User: A glutamate sits between a histidine and a valine in a loop of my target, the divalent-cation tolerance protein CutA from Hyphomicrobiales. How does a nanobody fit there?

Target: MGTPMENADRPVLIYATFPTLEEAKRVGSTLVSQRLAACVNVFPGMISIYQWKGAQAEDNEVAMIIKTRAGLADAVMTETKKQHPHEVPALLVLPTEGGSDDYCAWIMSETKDGGV

Starting nanobody: EVQLVESGGGLVQPGGSLRLSCAASGFTSSIGYSAWFRQAPGKEREGVSGISDIKGRTYYADSVKGRFTISSDNAKNTVYLQMNSLRPEDTAVYYCARSTNPRIYGIDEDWMEYWGKGTLVTVSS

Here is the predicted structure of the unmutated complex.
């Protein structure tokens, strides 16, 4: 059973989508290299279903989960928007209610410290 | 009513320059992506250049890179295409197009929602 974070700076997930695997990998690599994310998970084969020009459309896209700390969520979204090919990228912050202690600590150790 | 009105076409000698303008009106969305396409006689319409209103990011077809520059003046709802070092193969009707799809990027005709009527550019001796 994981221990909840005791302060405002806790792990969060950021859900993002990309038109191609290449773009998702490029942006994810940048986020990890800059220590804005501890890691990213990239999921090809995602189907987007939406309305376009009065009809239902389907596109093959790529989903990405960005694992970072709450204090970096805005910085992650800013950098992702900067690098993202879409005009208005899909970016949603997903809060966590907790996680395993060792994994949460790893996320904190691999991301920039908010105390800098 | 949504409208896109191109202007600035004309006859110019090879090596010359023209500046095309596309005035947009009637749009209510904050999402805007503008592009220029062209269609030469007997050919399919092709993408020339695109620009994001939000990001300022620009795209160019390989055939025009270094010669054409796309820009925008959001206060005037106008997009420009500066065409330098013009060649006879640039002769075409040039169309302004716009999309409000948040997924738009690049110069893809299938993503364009609105089209102008076009302005003719002729590059001839």
């Amino acid at each position: 059973m994981g221990t909840p974070m005791e302060n405002a700076d806790r792990p969060v997930l950021i859900y993002a989508t990309f038109p191609t695997l290449e773009e998702a990998k490029r942006v994810g690599s940048t986020l990890v290299s800059q220590r804005l994310a501890a890691c990213v998970n990239v999921f090809p084969g995602m189907i987007s279903i939406y309305q376009w020009k009065g009809a239902q459309a389907e596109d093959n896209e790529v989903a990405m989960i960005i694992k970072t700390r709450a204090g970096l969520a805005d910085a992650v979204m800013t950098e992702t928007k900067k690098q993202h090919p879409h005009e208005v990228p899909a970016l949603l912050v997903l809060p966590t209610e907790g996680g395993s202690d060792d994994y949460c600590a790893w996320i904190m150790s691999e991301t920039k410290d908010g105390g800098v | 009513e949504v409208q896109l009105v191109e202007s600035g076409g004309g006859l110019v000698q090879p090596g010359g320059s023209l500046r095309l303008s596309c005035a947009a009106s009637g749009f209510t969305s904050s999402i805007g992506y503008s592009a220029w396409f062209r269609q030469a006689p007997g050919k399919e319409r092709e993408g020339v250049s695109g620009i994001s209103d939000i990001k300022g990011r620009t795209y160019y077809a390989d055939s025009v890179k270094g010669r054409f520059t796309i820009s925008s003046d959001n206060a005037k709802n106008t997009v420009y295409l500066q065409m330098n070092s013009l060649r006879p193969e640039d002769t075409a009707v040039y169309y302004c197009a716009r999309s409000t799809n948040p997924r738009i990027y690049g110069i893809d005709e299938d993503w364009m929602e609105y089209w102008g009527k076009g302005t003719l550019v002729t590059v001839s001796s």

Model: Its CDRs meet that loop, around target E87, and a strand bearing target Y50 and W52. Numbering is sequential along each chain, and all mutations are in the nanobody. Every structure and outcome here is computed, with no experiment behind it.

User: CDR2's R57 hydrogen-bonds to the backbone of target K82 and H84. How does R57L compare in affinity?

Model: Predicted affinity is lower, and no reliable pose emerges. Leucine's side chain cannot donate those bonds, which probably explains it.

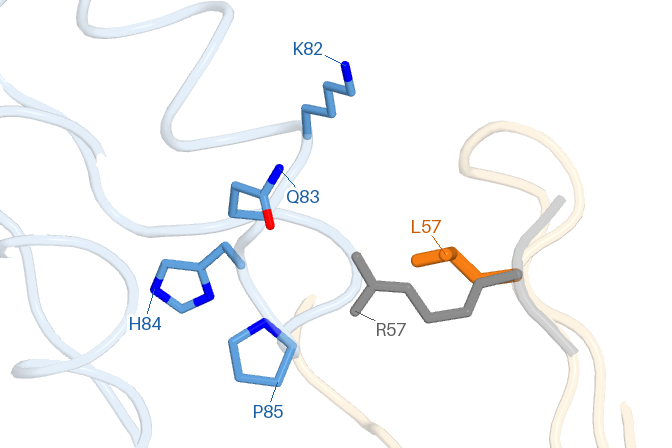
R57L overlaid on the earlier pose near target K82 and H84, with the old side chain gray, the new orange and target residues blue. Only one of the repeated predictions is pictured each time, with dashes for its possible hydrogen bonds; a bond that most other predictions lack is treated as absent in the text.

User: CDR3's R103 rests against target Y50 and H86 and forms a salt bridge with E61. How does R103P affect the bound state?

Model: It is strongly destabilised in the model, with no dependable pose. Proline removes both the long side chain and the backbone NH, and either could matter.

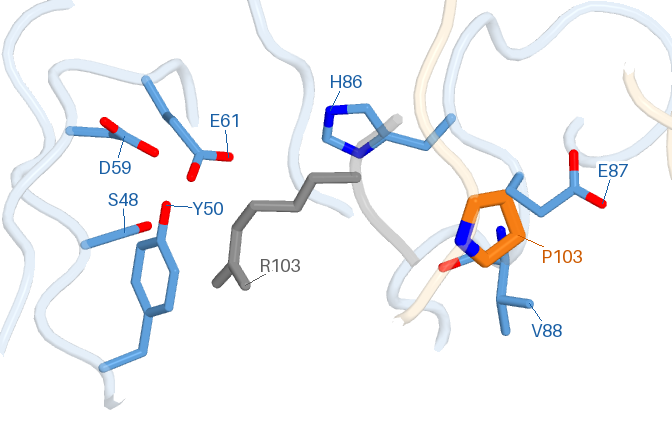
R103P overlaid on the earlier pose, near target Y50, E61 and H86.

User: CDR2's S52 hydrogen-bonds to target E87. Where does S52T land?

Model: Above the start in predicted binding, so it becomes the working design. Threonine keeps the bond and adds packing against E87, plausibly through its methyl group. Binder K55 also gains a backbone bond to E87.

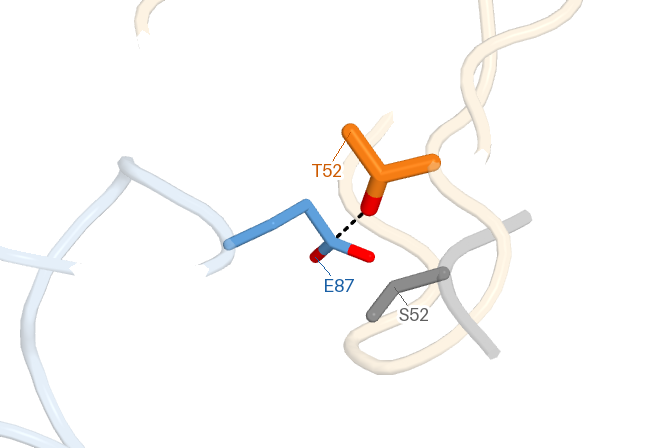
S52T beside target E87.

User: CDR1's G32 grazes target E87, and CDR3's N101 leans on target W52. Is G32R+N101H a gain or a loss?

Model: A predicted gain, and both are carried forward. R32 lies against target E87 and V88, while H101 contacts both aromatic rings, Y50 and W52, and hydrogen-bonds to Y50. The larger side chains probably fill unused space, though their contributions cannot be separated.

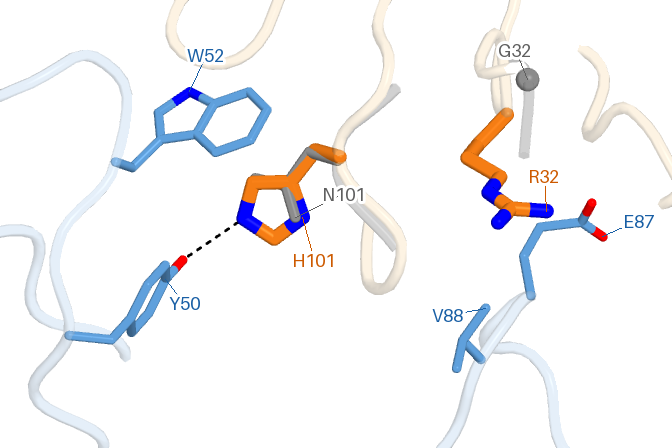
G32R+N101H with target Y50, W52, E87 and V88.

User: CDR3's T100 brushes target W52. R103 still pairs with target E61, and meets H86 through packing and a backbone bond. Does T100R+R103P lose or gain affinity?

Model: It is predicted to lose a great deal, and has no credible pose. R103P was already damaging alone, so this says little about T100R.

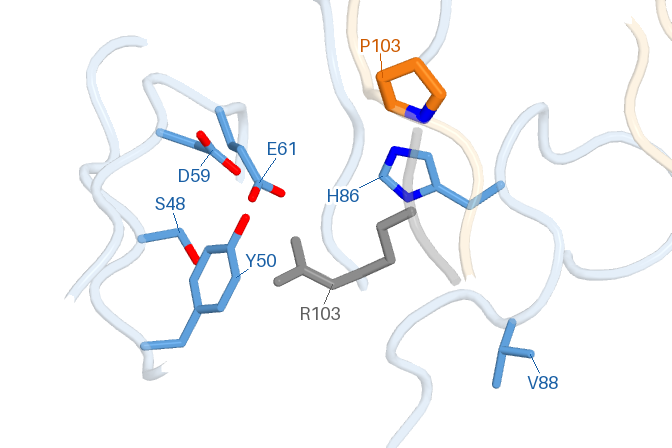
R103P overlaid on the earlier pose, near target E61, H86 and V88.

User: The binder's Y59, in CDR2, only skims target P85. How does Y59L compare?

Model: Its computed affinity is lower. Leucine makes no lasting target contact, but so little is lost that the contacts don't explain the drop.

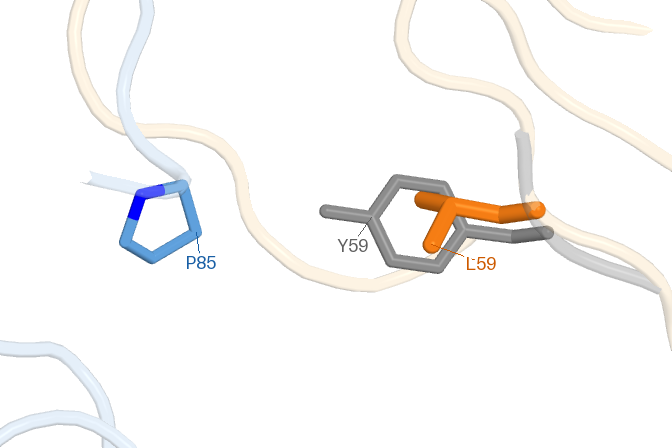
Y59L near target P85.

User: CDR3's W111 lightly touches target Y50, W52 and D59. What does W111Y do to the bound state?

Model: Its predicted stability is about the same, so the working design stands. Tyrosine settles against target W52 and hydrogen-bonds to D59, perhaps just making up for the smaller ring.

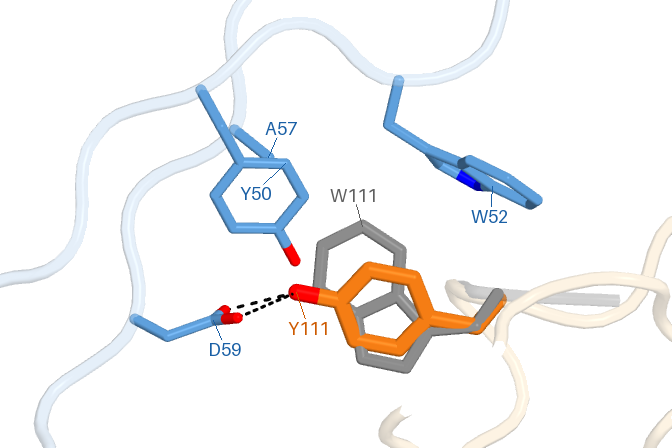
W111Y with target Y50, W52 and D59.

User: In CDR2, D53 and I54 make backbone bonds with target E87. I54 also presses against it, and D53 brings a like charge close. With W111 as before, where does D53T+I54N+W111Y land?

Model: Above the working design in the predictions, and this mutant replaces it. T53 only grazes E87, N54 adds a hydrogen bond to it, and Y111 again meets target W52 and D59. Since W111Y alone was neutral, less repulsion and the extra bond are likely reasons, though neither is isolated. R103 loses its salt bridge, which therefore seems dispensable.

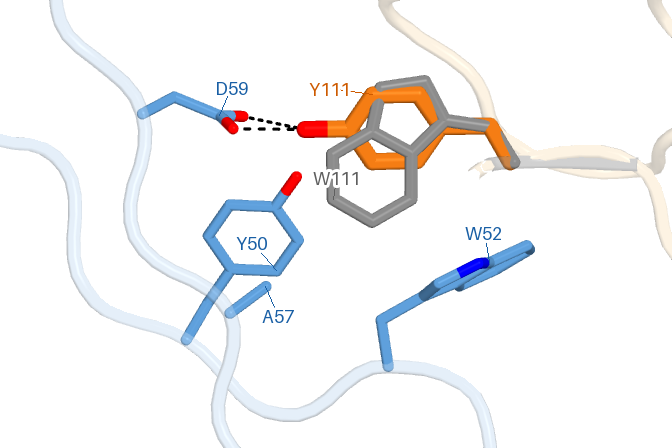
W111Y within the combined mutant, beside target Y50, W52 and D59.

User: CDR3's S99 has only faint contact with target W52. Is S99V a gain or a loss?

Model: A large predicted loss, leaving no trustworthy pose. The contacts don't account for it, though branched valine might disturb the base of CDR3.

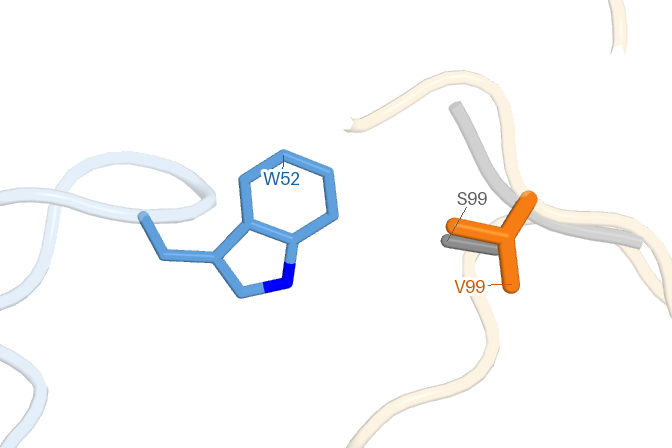
S99V overlaid on the earlier pose, near target W52.

User: R32 lies against target E87 and V88, and CDR3's D110 brushes target W52 and K53. Which way does R32P+D110P move affinity?

Model: Down, in the model. P32 keeps E87 but misses V88, and P110 has no stable contact. Binder N54 and M112 also lose backbone bonds to the target, so either proline may be distorting its loop.

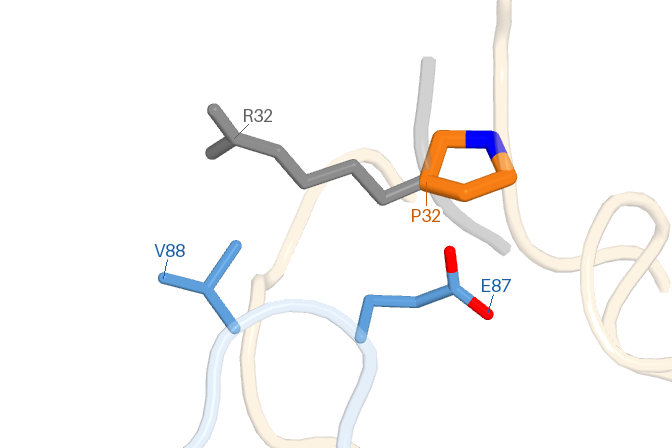
R32P with target E87 and V88.

User: How does D110S compare, changing only that lightly engaged aspartate?

Model: Predicted affinity is roughly unchanged, and the mutation is not kept. Serine has no persistent target contact. The aspartate seems unnecessary, so the previous loss more likely reflects R32P or proline's rigidity at 110.

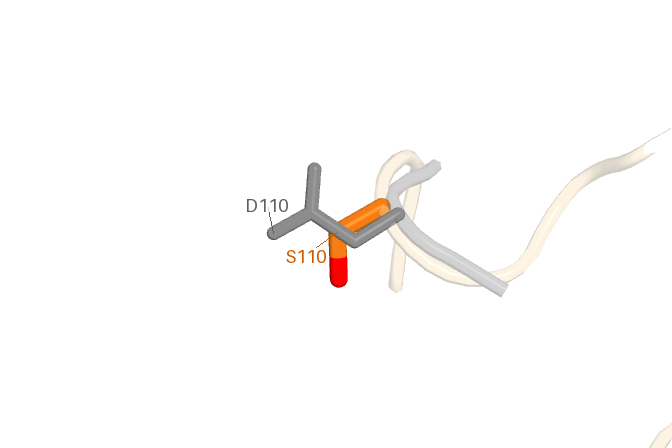
D110S, with no target residue close enough to draw.

User: H101 bonds to target Y50 and touches both aromatic rings, while R103 holds target H86. How does H101M+R103Y affect the bound state?

Model: The prediction is strong destabilisation. M101 still touches both rings but loses the hydrogen bond, and Y103 keeps the H86 contacts while also reaching Y50. Binder M112 loses its bond to target K53. The missing bonds or arginine's lost charge may be responsible, but neither mutation is isolated.

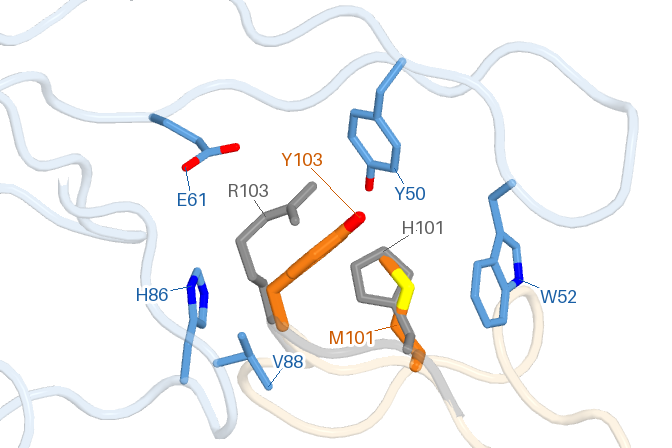
H101M+R103Y with target Y50, W52, E61 and H86.

User: In CDR3, T100 grazes target W52, and P102 nestles against V88 and bonds backbone to backbone with E87 and V88. Y105 covers target P19, T20, E23 and P85, hydrogen-bonding to E23. Where does T100W+P102L+Y105H land?

Model: Far below the working design in predicted binding, without a convincing pose. Proline may hold the backbone ready for pairing, and histidine may fill tyrosine's place poorly, but any of the three could be the cause.

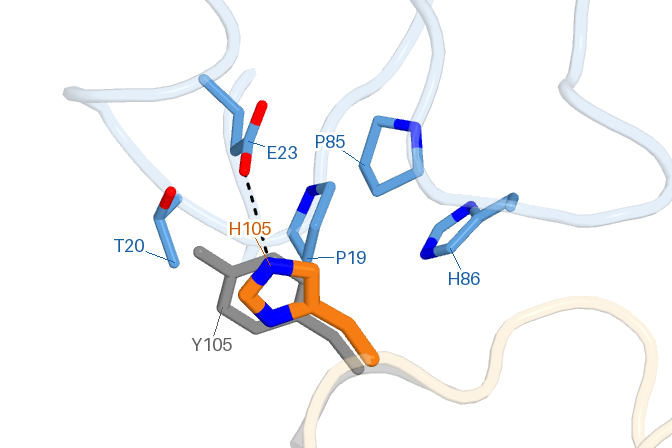
Y105H with target P19, T20, E23 and P85.

User: N54 bonds to target E87, H101 to Y50, and CDR3's M112, through backbone, to K53. Is N54I+H101L+M112Y a gain or a loss?

Model: A large computed loss. I54 gives up the extra E87 bond, L101 keeps W52 but leaves Y50, and Y112 retains the K53 bond. Binder P102 and R103 lose backbone bonds to target E87 and H86 respectively, suggesting that CDR3 shifts as polar anchors disappear.

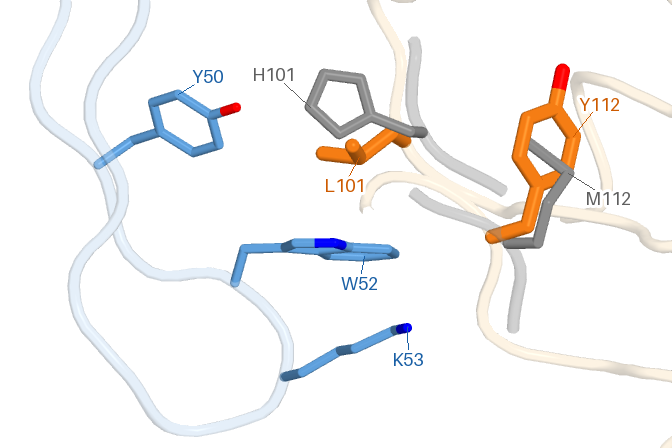
H101L+M112Y with target Y50, W52 and K53.

User: Binder T53 skims target E87, P102 pairs with the E87 and V88 backbone, and Y111 meets target W52 and D59. Does T53G+P102F+Y111F lose or gain affinity?

Model: It is expected to lose heavily. G53 still skims E87, F102 touches V88 but bonds only to E87, and F111 keeps W52 but lacks the hydroxyl for D59. Binder R32 also loses its packing. The bulky phenylalanine at 102 may displace it, though the blame cannot be assigned.

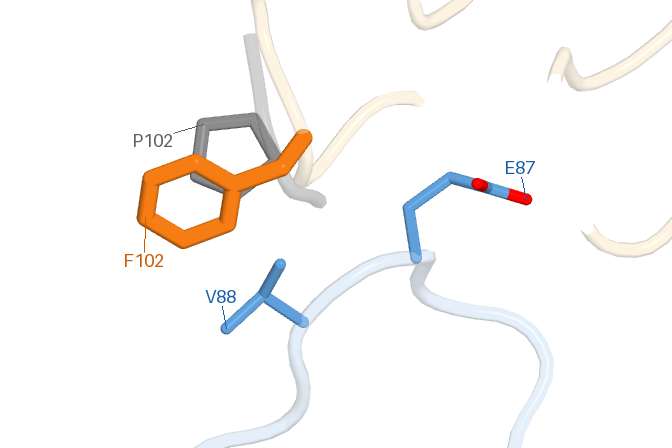
P102F with target E87 and V88.

User: Binder T52 now just brushes target P85 and E87. P102 still pairs with that loop, and Y105 covers the patch around target P19 and E23. How does T52M+P102R+Y105T compare?

Model: Modelled affinity is much lower, with no reliable pose. Losing proline's constraint or tyrosine's broad ring could explain it, as could crowding by methionine.

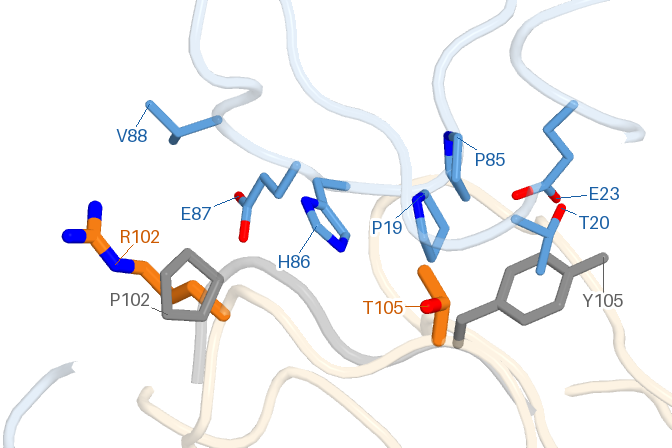
P102R+Y105T with target P19, E23, P85, E87 and V88.

User: Which design comes out best, and what does this target want?

Model: The best carries G32R+S52T+D53T+I54N+N101H+W111Y. Its predicted binding is far better than the start's, with moderate confidence in the interface.

Final nanobody: EVQLVESGGGLVQPGGSLRLSCAASGFTSSIRYSAWFRQAPGKEREGVSGITTNKGRTYYADSVKGRFTISSDNAKNTVYLQMNSLRPEDTAVYYCARSTHPRIYGIDEDYMEYWGKGTLVTVSS

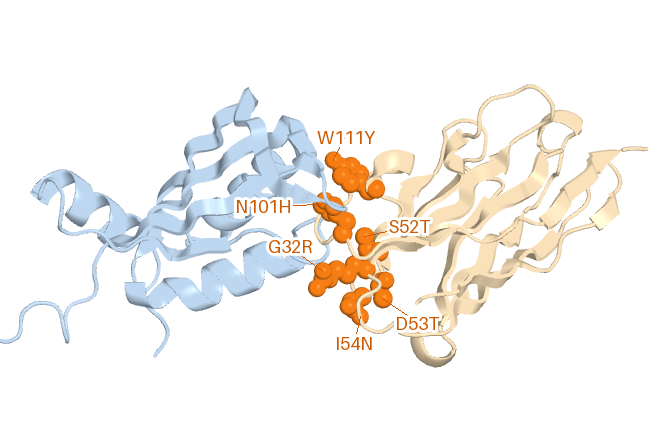
The final complex, with the target pale blue, the binder pale orange and mutated side chains as orange spheres.

The predictions favor surrounding target E87 with hydrogen-bond donors and close packing: threonine at binder 52, asparagine at 54, arginine at 32 and an uncharged residue at 53. Binder K55 and R57 supply long donors for the target backbone between K81 and H86, and R57 also pairs with target E23.

In CDR3, they favor P102 and R103 along target H86 to V88, histidine at 101 for target Y50 and W52, and Y105 across target P19, E23 and P85. Binder 111 accepts tryptophan or tyrosine, and 110 tolerates serine.

They argue against proline at 103, valine at 99, and leucine at 57 or 59, each unfavorable alone. Replacing H101, P102 or Y105 also fares badly, though that evidence comes only from combined mutations.